The site on this target, an ANTAR domain-containing protein from Sphingomonas, is a helical surface where charged side chains lie beside small nonpolar ones. A binder has to cover the nonpolar patches without burying the neighboring charges unpaired. All structures and binding effects described here are computed rather than measured, and they may be mistaken.

Target: MTHYTQADLEMADRHIAEGECHIVQQEALITRLRMHALSTEEAEKLLALFNSTQTGHRAHRVAIAAALEADALSADSDEVAPRFRDDRAP

Starting binder, a nanobody (VHH): EVQLVESGGGLVQTGDSLRLSCAASGSTYEGYLWAWFRQAPGKQRELVARVTFDGTKYYADFAKVRFTISRDTAKQTVYLQMSSLRPEDTAVYYCAVMFGNKMYWGQGTQVTVSS

Modelled complex:
């Protein structure tokens, strides 16, 4: 079981924010190339890579968030002892 | 160099609408892409919406239905129309623009949505 922390979630958020800036910059480059009637083919290929990478970052954040939520639920249920903890009433 | 000034932020109630503006001045370059970002306390800055010079728009999932980005090219101004505001929309909203190969940022405008 992969153990994630709040720091991992913050790092994932940082990667997503950086990826958004890269996509913004690449879209601006493509727009500039079109305005000057220059080829956009290579720039569009790189944008596709940035979008694919961004999808990966978002998926990773989803996994981290789900793991942190699962850890929190497990901590809450630790007080539910197995029946053999004896018969002390609630 | 390029100066960006956001305006239109403020304190509003859940369900209200608000229109943010961002005006650019001092540039001889055409803006290739305008964007709105936001940052809530303790969180990373996140993209809200962007629009390219040719009019192509992109919205983050949380903004797709409720927010509209637009621009007035003659005034070098970009807008963010926000509708059906919720407390989770509370953040500092920043505008950004790409001129040449550099991204310029505004100082931000606070939006606070109360219950």
């Amino acid at each position: 079981m992969t153990h994630y922390t709040q720091a991992d979630l913050e790092m994932a958020d940082r990667h997503i924010a950086e990826g958004e800036c890269h996509i913004v910059q690449q879209e601006a480059l493509i727009t500039r190339l079109r305005m000057h009637a220059l080829s956009t083919e290579e720039a569009e290929k790189l944008l596709a890579l940035f979008n694919s990478t961004q999808t990966g970052h978002r998926a990773h954040r989803v996994a981290i968030a789900a793991a942190l939520e699962a850890d929190a639920l497990s901590a809450d249920s630790d007080e539910v002892a197995p029946r053999f903890r004896d018969d002390r009433a609630p | 160099e390029v100066q960006l000034v956001e305006s239109g932020g403020g304190l509003v109630q859940t369900g209200d609408s608000l229109r943010l503006s961002c005006a650019a001045s001092g540039s001889t370059y055409e803006g290739y892409l305008w964007a709105w970002f936001r940052q809530a306390p303790g969180k990373q800055r996140e993209l809200v919406a962007r629009v390219t010079f040719d009019g192509t728009k992109y919205y983050a999932d949380f903004a797709k239905v409720r927010f509209t980005i637009s621009r007035d090219t003659a005034k070098q101004t970009v807008y963010l129309q926000m509708s059906s505001l919720r407390p989770e929309d509370t953040a500092v909203y920043y505008c950004a623009v790409m001129f040449g190969n550099k991204m310029y940022w505004g100082q931000g405008t606070q939006v606070t949505v109360s219950s």

Residues are numbered sequentially along each chain, not by an antibody scheme. The starting binder meets the target through all three CDR loops and part of its framework. Each candidate carries one swap in the binder and is compared with the baseline, the best design so far.

With Y32W present, the binder's hold on the target is predicted to loosen. Tyr32, in CDR1, lies against the target's Ala28, Thr31, Arg32 and Met35, whereas the tryptophan variant has no reliable placement. The larger ring may be hard to accommodate.

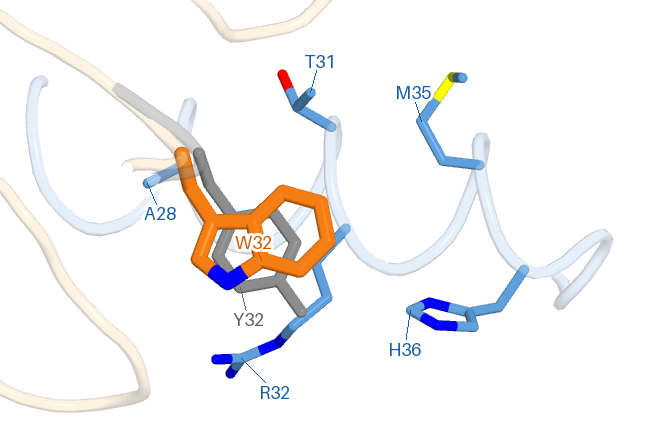
Y32W near target Ala28, Thr31, Arg32, Met35 and His36, with the old side chain in gray, the new one in orange and target residues in blue. Here and below, any dashes link polar atoms that lie close in one sampled model; only those that persist from model to model count as bonds in the text.

According to the model, L33E likely diminishes binding. Leu33, also in CDR1, covers the target's Val24, Glu27 and Ala28. Glutamate yields no dependable complex, plausibly because it brings a negative charge onto a nonpolar patch and close to Glu27.

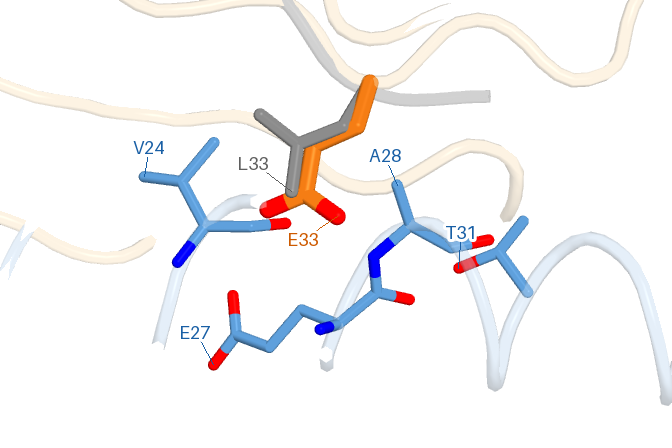
L33E, overlaid on the baseline pose, beside target Val24, Glu27, Ala28 and Thr31.

Under R50V, predicted binding is far worse. Arg50, in CDR2, forms salt bridges with the target's Glu20 and Glu27. Valine is too short to reach them and carries no charge, and the binding orientation becomes uncertain.

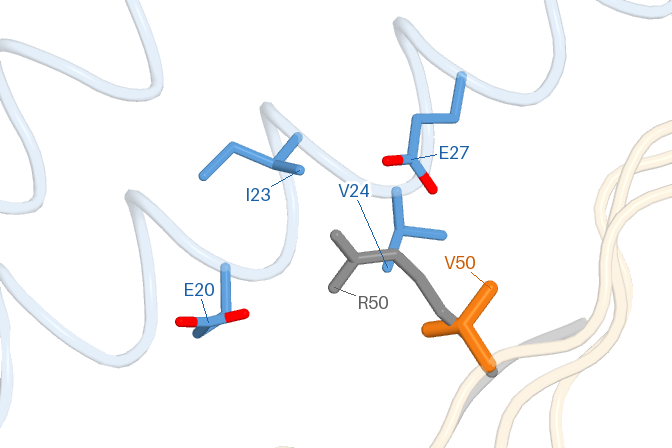
R50V, superimposed on the baseline pose, with target Glu20, Ile23, Val24 and Glu27.

Y32N counts as a setback for modeled binding. The tyrosine's contacts from target Ala28 to Met35 give way to an ill-defined complex. Small, polar asparagine probably offers too little nonpolar surface to replace the ring.

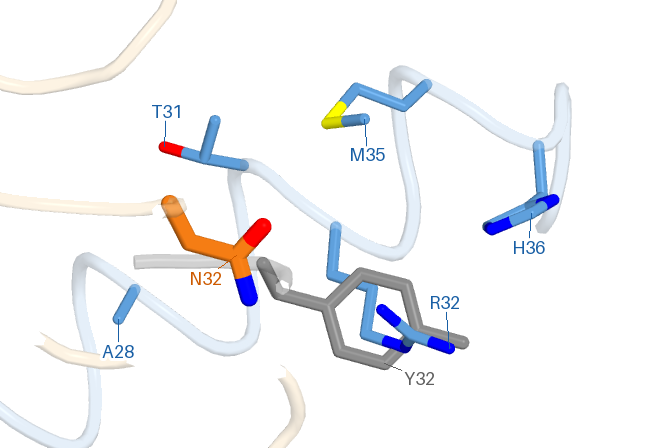
Y32N with target Ala28, Thr31, Arg32, Met35 and His36.

When L33V is modeled, the complex is greatly stabilized, and this candidate becomes the baseline. Valine keeps the leucine's contacts with target Val24, Glu27 and Ala28. Elsewhere, the binder's Phe37 gains contact with Glu20 and its Thr52 with Glu27, suggesting that the shorter side chain lets the surfaces settle closer together.

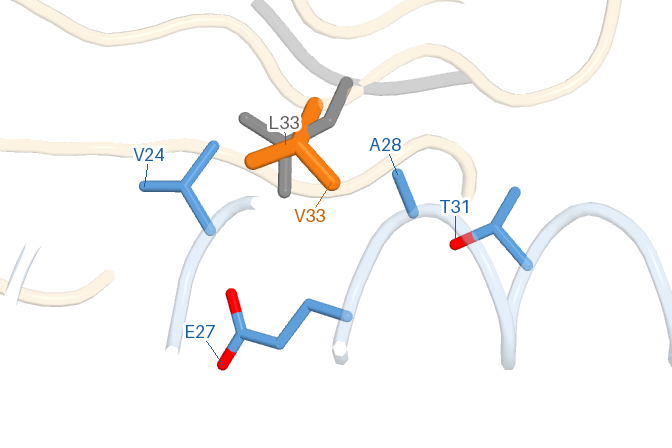
L33V against target Val24, Glu27, Ala28 and Thr31.

The predicted consequence of F53N for complex formation is a loss. Phe53, in CDR2, rests against the target's Thr31 and Met35, while asparagine reaches only Thr31. Giving up nonpolar contact with the methionine is a plausible cause.

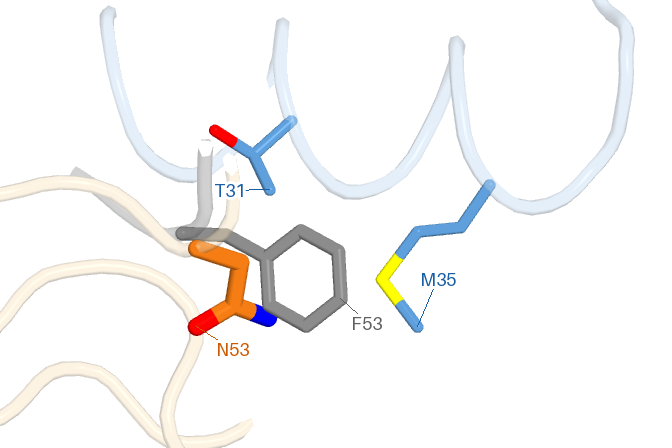
F53N near target Thr31 and Met35.

Once M98L is introduced, the binder's grip is expected to weaken sharply. Met98, in CDR3, touches the target's Gln25 and Ala28, but the leucine variant cannot be positioned with confidence. Both residues are nonpolar and similar in size, so methionine's flexible, unbranched shape may be what matters.

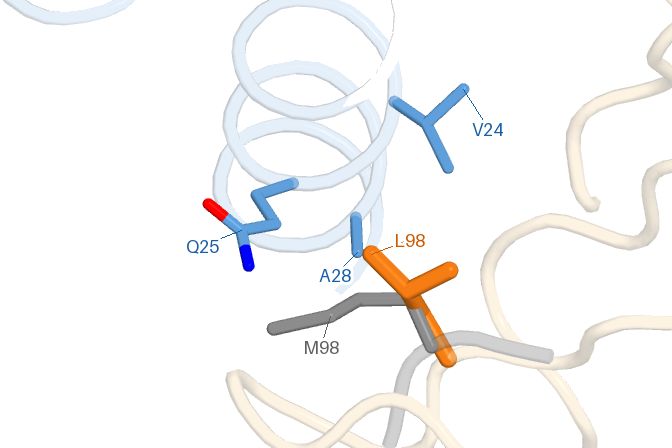
M98L with target Val24, Gln25 and Ala28.

The model indicates that T52L likely enhances binding, and the swap joins L33V in the baseline. At this CDR2 position, threonine and leucine both contact the target's Glu27. The contacts alone do not explain the gain, although leucine may cover more of the glutamate's hydrocarbon stem.

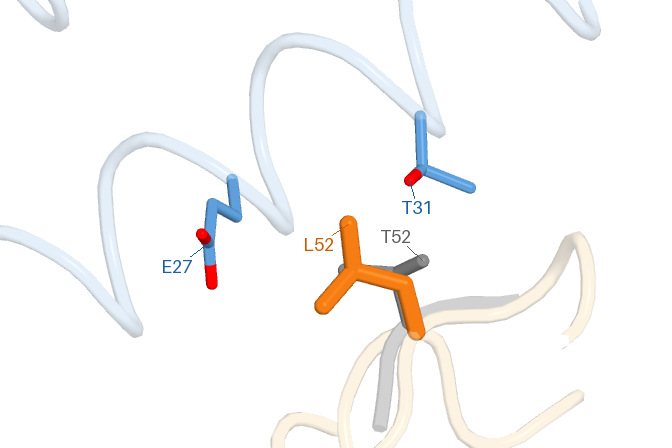
T52L beside target Glu27 and Thr31.

Under M98L, now made in the baseline containing Leu52, computed binding is again far worse. The methionine's contacts with target Gln25 and Ala28 are replaced by an uncertain pose. The change in CDR2 evidently does not make the branched side chain acceptable.

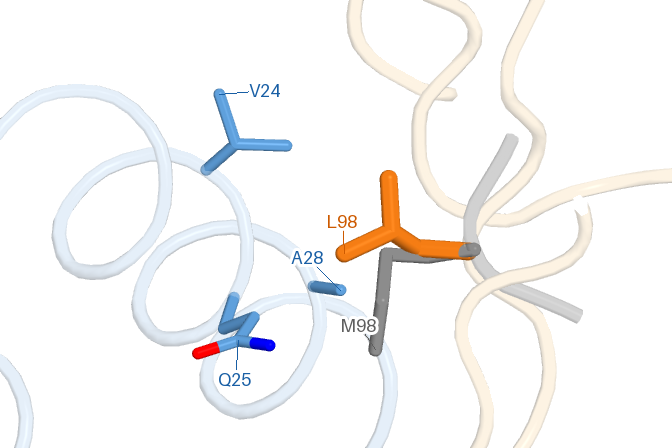
M98L in the Leu52 background, near target Val24, Gln25 and Ala28.

R50H rates as a major setback for predicted binding. In this baseline, Arg50 lies along the target's Glu27 and forms a salt bridge with it. Histidine is shorter and mostly uncharged at neutral pH, which may explain why no convincing complex emerges.

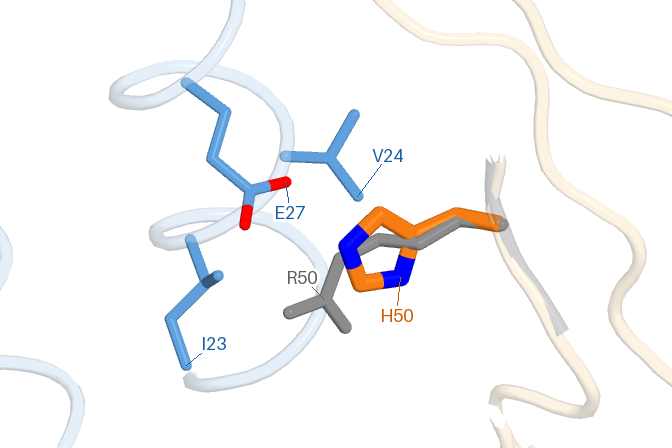
R50H, placed on the baseline pose, with target Ile23, Val24 and Glu27.

Modeling V33N strongly destabilizes the complex. Val33 sits against the target's Val24, Glu27 and Ala28, and the asparagine variant finds no settled arrangement. Asparagine is close to valine in size, so the likely problem is a polar amide on a largely nonpolar patch.

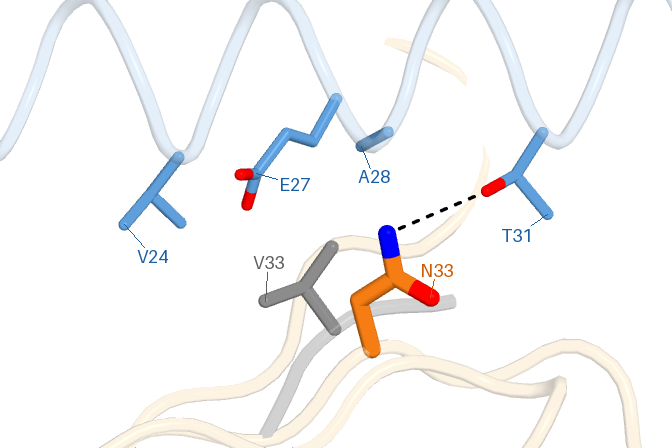
V33N among target Val24, Glu27, Ala28 and Thr31.

For Y32L, the computed effect on complex formation is a gain, and the swap is carried into the baseline. Leucine retains the tyrosine's contacts with target Ala28, Thr31 and Arg32 but no longer reaches Met35. A medium-sized nonpolar side chain appears to fit better, even though it spans less of the helix.

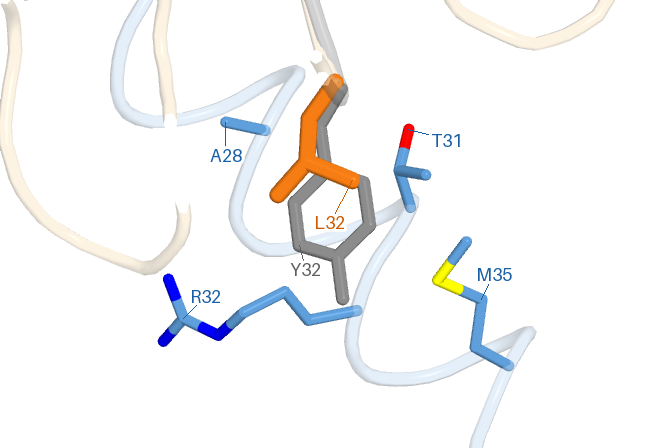
Y32L against target Ala28, Thr31, Arg32 and Met35.

With L32D in place, the binder's hold is predicted to slacken. Aspartate keeps the leucine's contacts with target Ala28, Thr31 and Arg32, and adds a salt bridge to that arginine. The new ion pair probably fails to repay the cost of stripping water from a carboxylate and losing nonpolar surface.

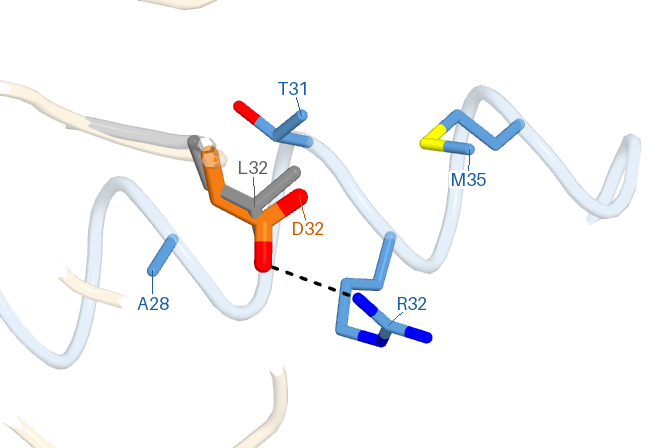
L32D beside target Ala28, Thr31, Arg32 and Met35.

By the model's account, L32A likely reduces binding severely. Where leucine meets target Ala28, Thr31 and Arg32, alanine makes no persistent contact. The binder's Glu30 picks up Met35, but the backbone hydrogen bond from its Gly100 to target Arg32 disappears. A side chain this short may leave the surrounding interface unsupported.

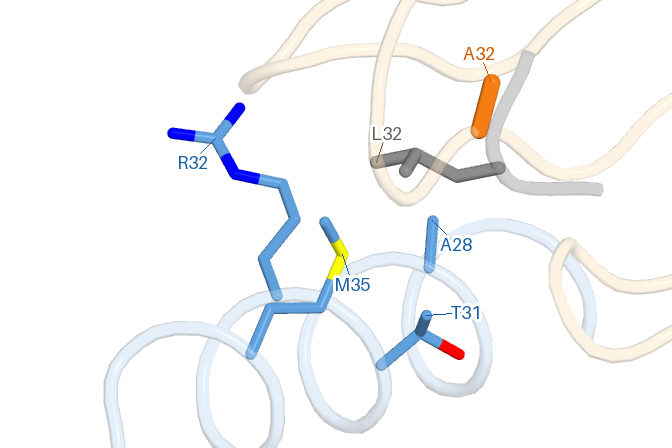
L32A with target Ala28, Thr31, Arg32 and Met35.

Under L32W, binding is expected to be far worse. Tryptophan keeps the leucine's partners and extends to the target's Met35 and His36. However, the binder's Met98 loses contact with Val24, and its Met103 with Cys21. The bulky ring seems to gain local contact by shifting CDR3 out of position.

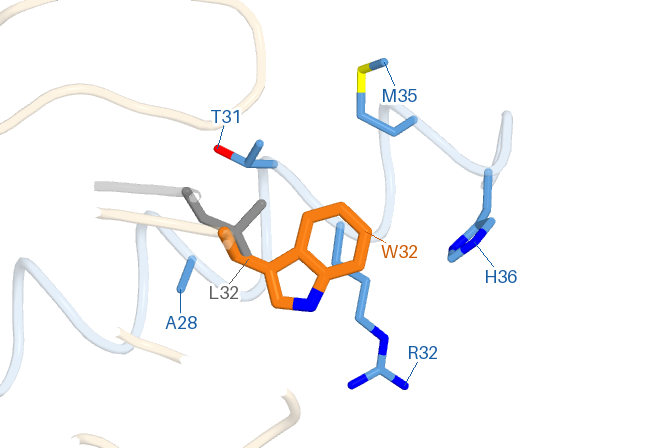
L32W near target Ala28, Thr31, Arg32, Met35 and His36.

M103I amounts to a large loss in modeled binding. Met103, in CDR3, stretches across the target's Cys21, Val24 and Gln25, whereas isoleucine leaves the pose unresolved. Its shorter, branched side chain may be unable to follow the same surface.

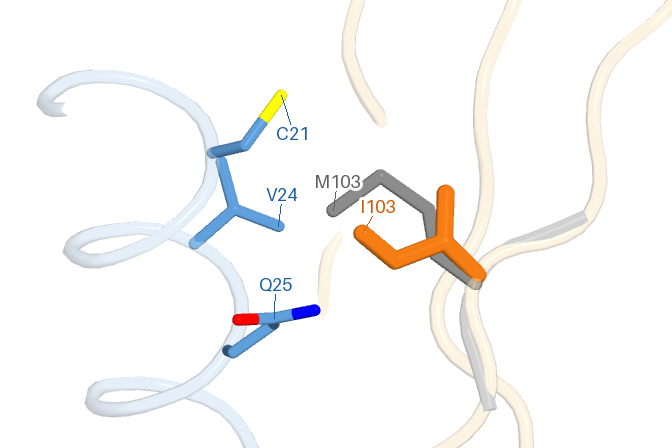
M103I, overlaid on the baseline pose, with target Cys21, Val24 and Gln25.

When R50F is modeled, the complex is heavily destabilized. Arg50 here pairs with both Glu20 and Glu27 of the target, and phenylalanine gives no trustworthy placement. Together with the valine and histidine results, this suggests that neither bulk nor nonpolar contact can replace a far-reaching positive charge.

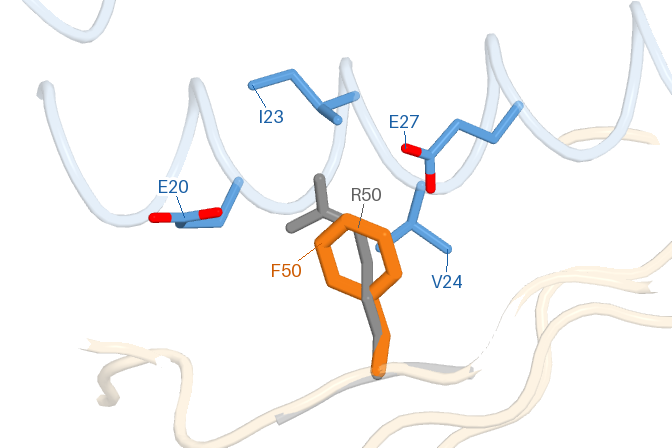
R50F, superimposed on the baseline pose, with target Glu20, Ile23, Val24 and Glu27.

The best design overall is Y32L+L33V+T52L. It is predicted to bind far better than the starting nanobody, and its interface is modeled with confidence.

Final binder: EVQLVESGGGLVQTGDSLRLSCAASGSTYEGLVWAWFRQAPGKQRELVARVLFDGTKYYADFAKVRFTISRDTAKQTVYLQMSSLRPEDTAVYYCAVMFGNKMYWGQGTQVTVSS

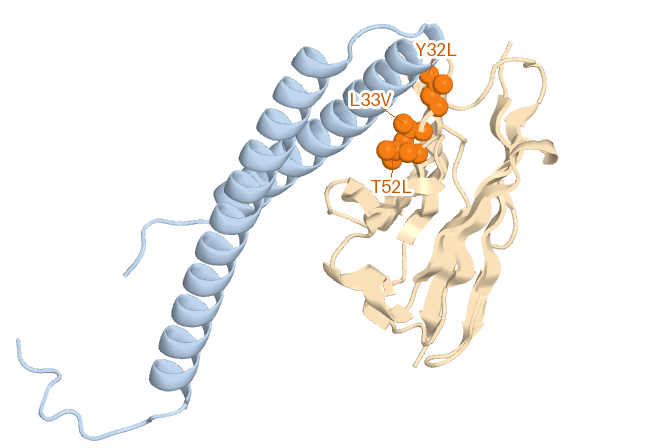
The whole final complex, with the target in pale blue, the binder in pale orange and the side chains changed by Y32L+L33V+T52L as orange spheres.

For this target, the predictions favor closely fitted nonpolar side chains alongside a well-placed positive charge. Binder position 50 calls for arginine, paired with target Glu20 and Glu27. Position 33 is best served by compact valine over Val24, Glu27 and Ala28, and position 32 by medium-sized leucine against Ala28, Thr31 and Arg32. Leucine is preferred to threonine at position 52, beside Glu27, and phenylalanine to asparagine at position 53, beside Thr31. In CDR3, flexible methionines are favored at position 98, over Val24, Gln25 and Ala28, and at position 103, over Cys21, Val24 and Gln25.

The binder's Gly100 adds a backbone hydrogen bond to target Arg32, and its framework residues Phe37, Gln44, Leu47 and Trp105 extend the interface across Asp13, Arg14, Glu20 and Cys21, though none of these binder positions is varied here. The predictions argue against polar or acidic residues at binder positions 32 and 33, even where a salt bridge forms. They also disfavor tryptophan or alanine at 32, branched replacements for the CDR3 methionines, and removal of the charge at 50.